Substitutions in a minibinder against a Pseudomonadota phage protein

The target was a phage protein from Pseudomonadota, possibly a single domain of it: MQKLTLDYIKSLIVNADYQRFGDALTVCVLTLKNGFTVTGESACINKADFDADIGQKIAYDNAVEKIWQLEGYLAVQRKYEAAL

The starting minibinder had the sequence: SEVVDFSGVETVEDLREALRRLLENARRAYREAKATGDEDVVRKAVNEIRRQLLAAEDESPEARMQQKAFARIVQAALGFEDFIERLEEFINEL

Co-folded model of the target and the binder:
């Protein structure tokens, strides 16, 4: 099984959409090459500290973590199938 | 101000040292920004420190767990002094 890398994970992303809701919540929607979507969110508790770039970074990273899980599952499944 | 580089971090002690340097830079930047009397300057300085903390590499499982902890510190803080306290607690528990 080849090692998953961040560069490979990022290469699967074809679109990133961001939406702010109110003063503290940022949502990121990542669209993958195969059309599947994942979401990530960021909520800053102290609204005075809100920063759009930080909210987007955290929301993006949370969505990317879901891709890591999906690709990890897929890699294990492919290895299992190859041994049948 | 000086940017802390996480790229050479290999051990827990390396990480602790990098975070202590970031903490020192954070306190200095906050103090300098507060001295201007301009709330926007303070907000920008604080957010630059937060961005540096969040810039850590996240490729290994360990690095991704650290990045989640850093994000929680940034999101949960009730202001800059609370942010500093939470970061200090994280460093001390390493």
């Amino acid at each position: 099984m080849q090692k998953l890398t961040l560069d490979y994970i990022k290469s699967l992303i074809v679109n990133a959409d961001y939406q702010r809701f109110g003063d503290a919540l940022t949502v990121c929607v990542l669209t993958l090459k195969n059309g599947f979507t994942v979401t990530g969110e960021s909520a800053c508790i102290n609204k005075a500290d809100f920063d759009a770039d930080i909210g987007q970074k955290i929301a993006y990273d949370n969505a990317v973590e879901k891709i890591w899980q999906l690709e990890g599952y897929l890699a294990v499944q492919r290895k299992y199938e190859a041994a049948l | 101000s000086e940017v802390v580089d996480f790229s050479g971090v290999e051990t827990v002690e390396d990480l602790r040292e990098a975070l202590r340097r970031l903490l020192e830079n954070a306190r200095r930047a906050y103090r300098e920004a507060k001295a201007t009397g301009d709330e926007d300057v303070v907000r920008k300085a604080v957010n630059e420190i937060r961005r540096q903390l969040l810039a850590a590499e996240d490729e290994s499982p360990e690095a991704r767990m650290q990045q989640k902890a850093f994000a929680r510190i940034v999101q949960a803080a009730l202001g800059f002094e609370d942010f500093i306290e939470r970061l200090e607690e994280f460093i001390n528990e390493l």

All structures and effects on binding were computed predictions, not measurements.

The first mutant, combining Arg64 to Lys and Ala71 to Asn in the binder's third helix, was predicted to bind worse. Arg64 had formed a salt bridge with target Glu65 and rested against target Trp68, while Ala71 lay on target Ile58. The mutant could not be placed reliably. Lysine's shorter reach or a polar amide beside isoleucine might have been responsible.

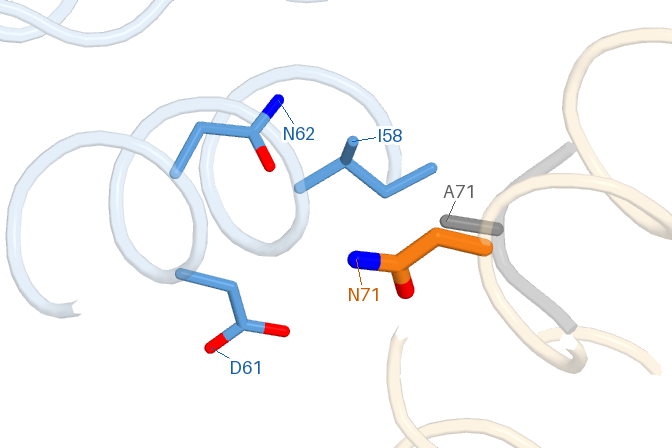
Ala71 to Asn near target Ile58, Asp61 and Asn62, with the old side chain gray, the new one orange and target residues blue. Here and below, any dashes link polar atoms that lie close in one sampled model; only those that persist from model to model count as bonds in the text.

Glu62 to Ile was predicted to be tolerated. Glu62 had made no consistent target contact, but the mutant's placement was uncertain, leaving this result doubtful. The baseline remained the starting design.

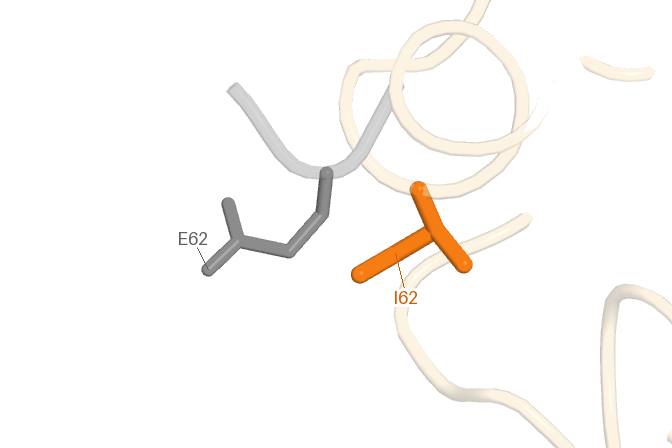
Glu62 to Ile, overlaid on the baseline pose, with no target residue close enough to draw.

Lys68 to Arg came out level in the prediction. Lysine had leaned against target Glu65, and arginine added a salt bridge to it. Either long, basic side chain apparently suited this acidic neighbor, and lysine was retained.

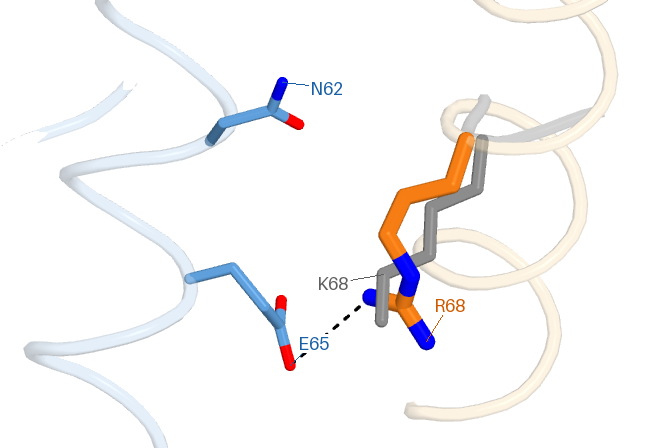
Lys68 to Arg beside target Asn62 and Glu65.

Asp58 to Asn also left predicted binding about the same and was not adopted. Neither side chain engaged the target steadily from this loop, so the charge seemed to matter little.

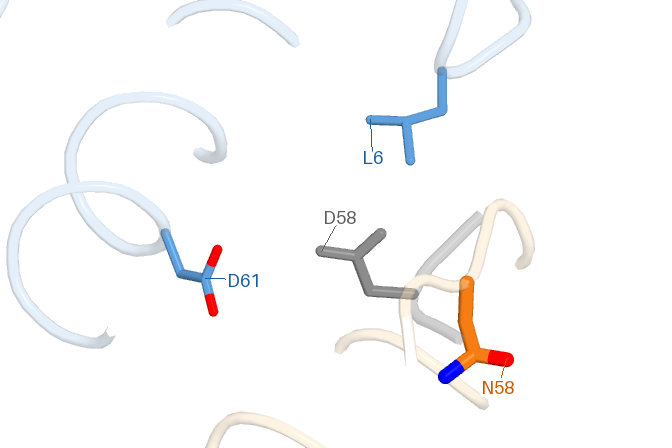
Asp58 to Asn near target Leu6 and Asp61.

Val46 to Tyr, in the second helix, was predicted to be advantageous and entered the baseline. Valine had made no lasting contact, whereas the larger ring reached target Asp49, plausibly extending the interface. Binder Arg50 exchanged its salt bridge with that aspartate for a hydrogen bond to its backbone, and the backbone of binder Leu78 bonded to target Asn46.

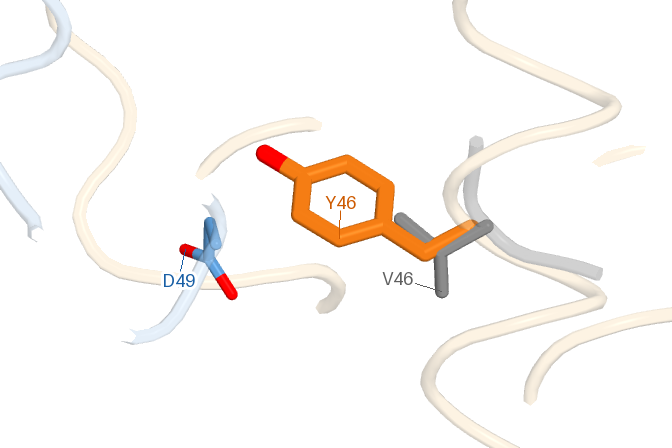
Val46 to Tyr beside target Asp49.

Leu54 to Arg, Glu59 to Trp and Gly79 to Ala together produced a large predicted loss. Leu54 had covered target Ile58. Glu59 had contacted target Thr5, Leu6 and Trp68 and hydrogen-bonded to the Leu6 backbone, while Gly79 grazed target Asn46 and Asp49. No dependable arrangement emerged, perhaps because charge intruded on a hydrophobic contact or tryptophan could not replace the glutamate's bond.

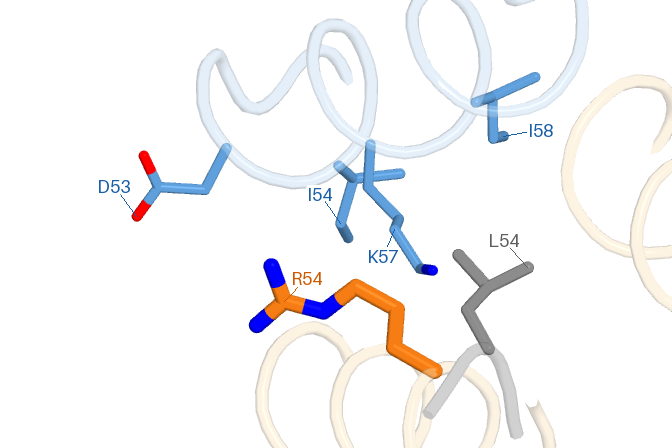
Leu54 to Arg, overlaid on the baseline pose, among target Asp53, Ile54, Lys57 and Ile58.

Ala77 to His came out far behind in the prediction, with no trustworthy binding mode. Alanine had only brushed target Asn46 and Asp49, so lost contacts hardly explained the result. The ring may have crowded the meeting point of the binder and target loops.

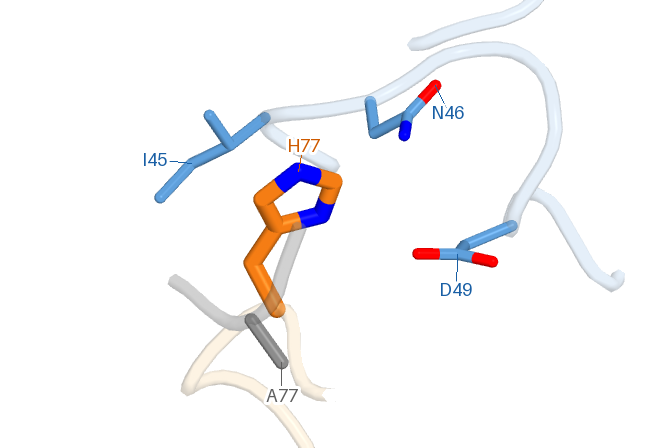
Ala77 to His near target Ile45, Asn46 and Asp49.

The mutant carrying Glu59 to Met, Gln67 to Asp and Gln75 to Phe was predicted to bind much worse, and its position was unresolved. Gln75 had hydrogen-bonded to target Ser42, touched target Ile58 and paired backbone to backbone with target Ile45. Phenylalanine could not supply the serine bond, nor was methionine suited to Glu59's bond with target Leu6. Asp67 may also have repelled target Asp61, which the glutamine had skimmed.

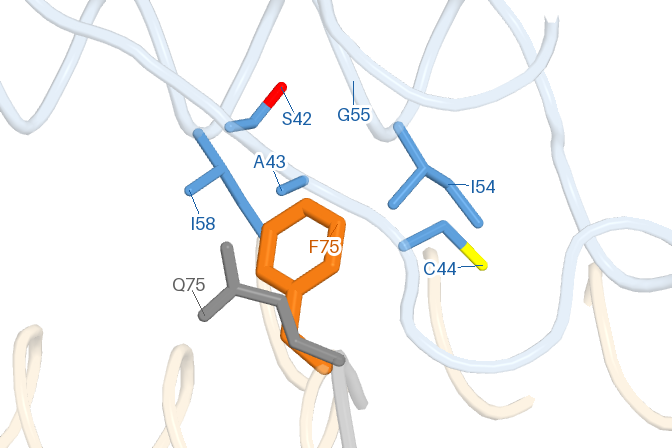
Gln75 to Phe near target Ser42, Ala43, Cys44 and Ile58.

Ala76 to Asn with Leu78 to Tyr gave a predicted gain, and both were carried forward. Position 76 remained in marginal contact with target Ile45. Leu78 had met target Asn46 through its backbone, whereas tyrosine lay against that residue. The backbone of binder Gly79 also bonded to target Asp49, although binder Glu59 left target Trp68. A closer fit between the loops was plausible, but neither substitution was tested alone.

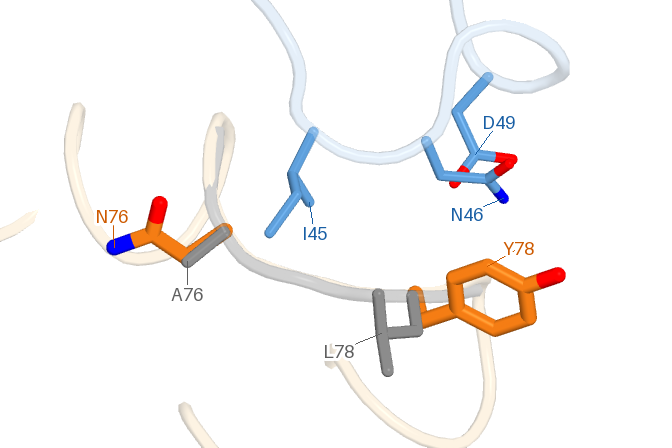
Leu78 to Tyr and Ala76 to Asn beside target Ile45, Asn46 and Asp49.

Combining Arg50 to Gln, Arg64 to Lys and Gln75 to Leu was predicted to be damaging. Gln50 still touched target Ile54 but lost the bond to the target's Asp49 backbone. Lys64 gave up target Glu65 and Trp68 and approached the like-charged target Lys57. Leu75 kept the backbone pairing and lay against target Ser42, Cys44 and Ile58, without the serine hydrogen bond. New contacts elsewhere apparently failed to offset these polar losses.

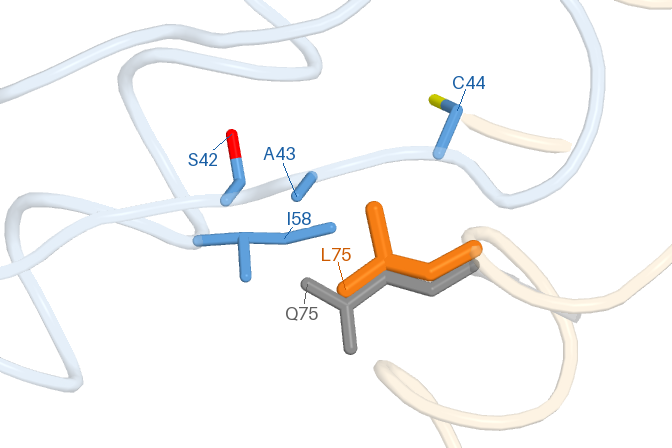
Gln75 to Leu among target Ser42, Ala43, Cys44 and Ile58.

A large predicted loss followed Asn47 to His and Arg50 to Asn. Asn47 had hydrogen-bonded to target Asp51, and Arg50 had spanned target Ile54 and the Asp49 backbone. The mutant had no convincing placement; asparagine was probably too short to stand in for arginine, though histidine may have contributed.

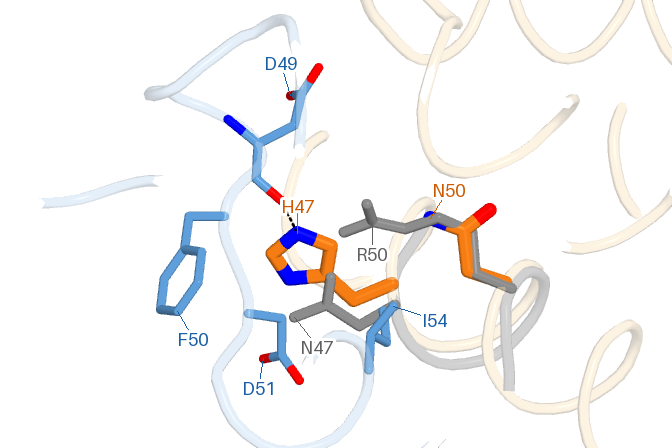
Asn47 to His and Arg50 to Asn near target Asp49, Phe50, Asp51 and Ile54.

Leu54 to His, Gln75 to Val and Tyr78 to Asn jointly fell far behind in the prediction, leaving the complex ill-defined. Leu54 and Gln75 had both covered target Ile58, and Tyr78 had rested on target Asn46. The replacements presumably offered less nonpolar cover, and valine could not hydrogen-bond to target Ser42.

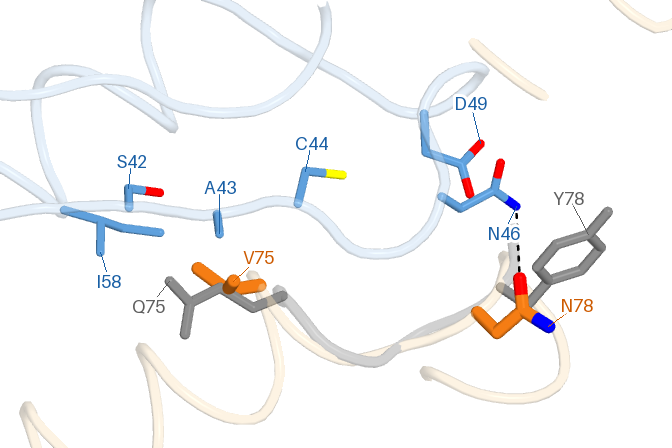
Gln75 to Val and Tyr78 to Asn near target Ser42, Ala43, Asn46 and Ile58.

Leu54 to Val with Gln75 to Tyr was likewise predicted to bind much worse, without a reliable pose. Valine might have fallen short of target Ile58, or the rigid ring might not have fitted where glutamine reached target Ser42.

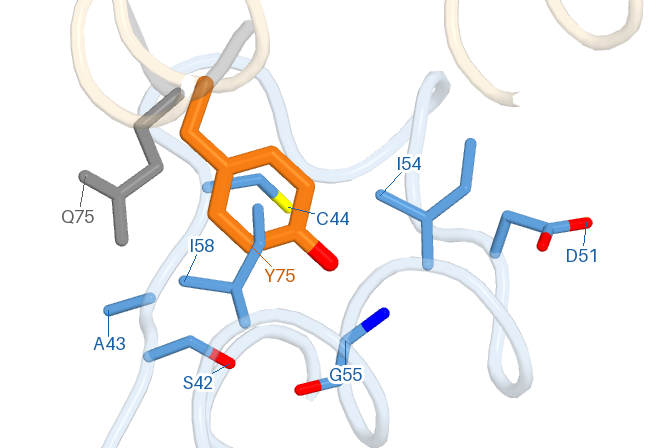
Gln75 to Tyr near target Ser42, Ala43, Cys44 and Ile58.

Asn47 to Lys and Lys68 to Thr came out behind in the prediction. Lys47 replaced a hydrogen bond to target Asp51 with a salt bridge, but the short Thr68 lost touch with target Glu65, and binder Tyr78 left target Asn46. These losses seemingly outweighed the new charge pairing.

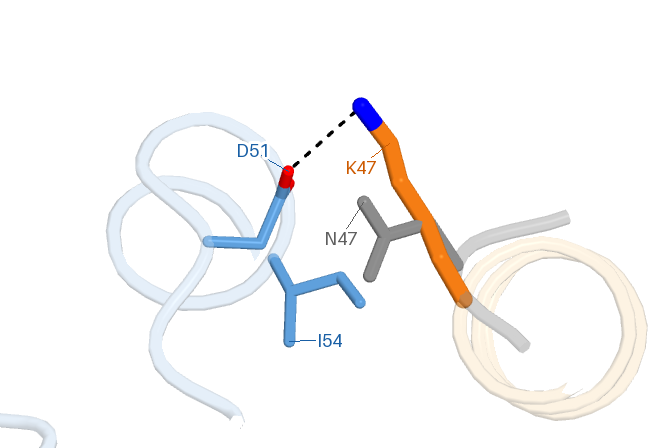
Asn47 to Lys beside target Asp51 and Ile54.

The mutant with Gln67 to Arg and Gln75 to Glu was predicted to bind better and became the baseline. Gln67 had by then hydrogen-bonded to target Asp61; arginine lay along that residue, bonded to target Asn62 and formed a salt bridge with target Glu65. Glu75 preserved glutamine's contacts and added a hydrogen bond to the backbone of target Ala43. Either could have helped, arginine by complementing an acidic helix face, glutamate by accepting another bond within the same shape.

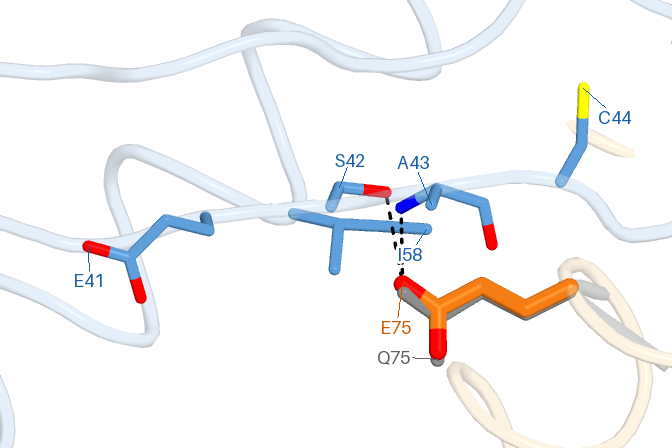
Gln75 to Glu among target Glu41, Ser42, Ala43, Cys44 and Ile58.

Lys68 to Tyr with Ala77 to Arg was predicted to be severely damaging, and the binder's location became uncertain. Tyrosine could not maintain the salt bridge that Lys68 now made with target Glu65. Arginine, like histidine earlier, may have been too bulky where Ala77 skimmed target Asn46 and Asp49.

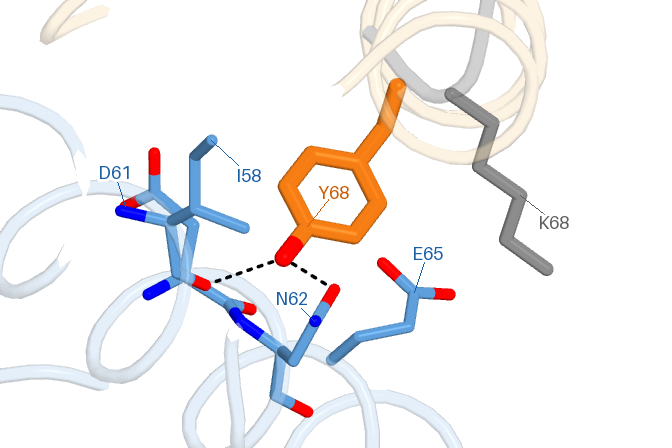
Lys68 to Tyr near target Ile58, Asp61, Asn62 and Glu65.

Arg51 to His and Asn76 to Tyr brought a predicted loss. His51 touched target Ile54 but forfeited arginine's salt bridge to target Asp51, while position 76 contacted target Ile45 either way. The missing charge pair was the likelier cause, though it was not isolated.

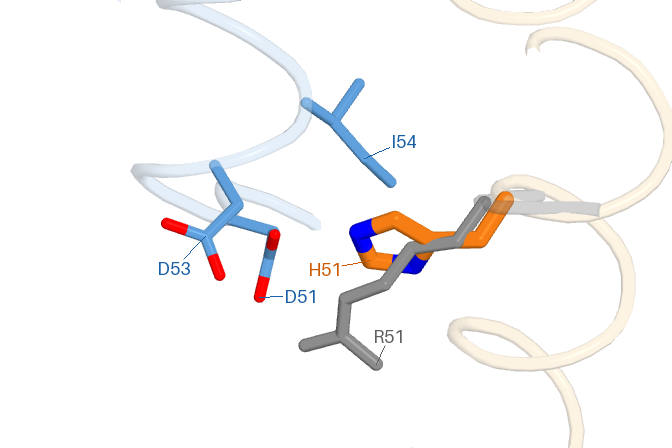
Arg51 to His near target Asp51, Asp53 and Ile54.

Val3 to Glu, Asp14 to Glu and Val41 to Lys came out ahead in the prediction and were all kept. None of these positions contacted the target steadily, before or after, so any effect was presumably indirect. Binder Glu57 switched its salt bridge from target Lys57 to Lys10 and escaped the like-charged target Asp61, while binder Glu59 regained its hold on target Leu6.

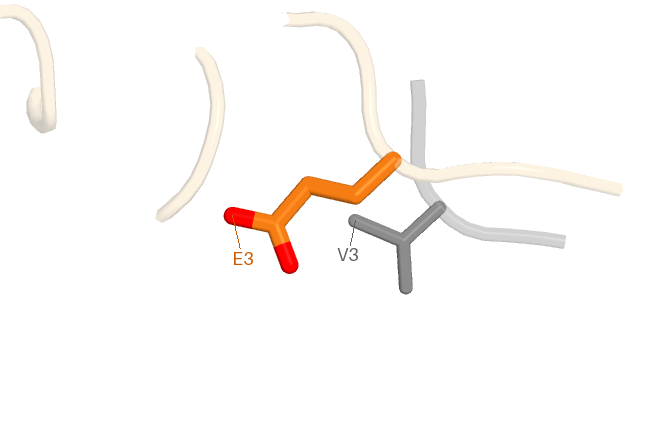
Val3 to Glu, with no target residue close enough to draw.

This mutant was the best design overall, with a confidently modelled interface and a large predicted gain over the start. Its sequence was: SEEVDFSGVETVEELREALRRLLENARRAYREAKATGDEDKVRKAYNEIRRQLLAAEDESPEARMQRKAFARIVENAYGFEDFIERLEEFINEL

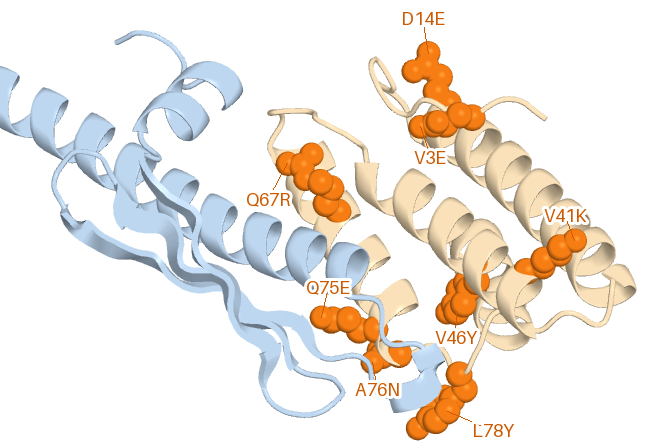
The final complex, with the target pale blue, the binder pale orange and side chains differing from the start as orange spheres.

The predictions favored nonpolar cover for target Ile54 and Ile58, supplied by binder Leu54, with Ala71 and Val74 also on Ile58. Binder position 75 appeared to need a slender hydrogen-bonding side chain, glutamine or glutamate, for the target strand at Ser42 and Ala43. Long basic residues at binder positions 64 and 68, and possibly 67, suited target Glu65. The target loop from Ile45 to Asp51 was served by binder Tyr46 and Tyr78 and by polar bonds from Asn47, Arg50 and the Gly79 backbone, while binder Glu57 and Glu59 engaged target Lys10 and Leu6.

The clearest thing to avoid was bulk at binder position 77. On evidence from combined substitutions only, the predictions also disfavored aromatic or aliphatic residues at 75, replacing Leu54 or Glu59, and shortening the basic side chains at 50, 51, 64 and 68.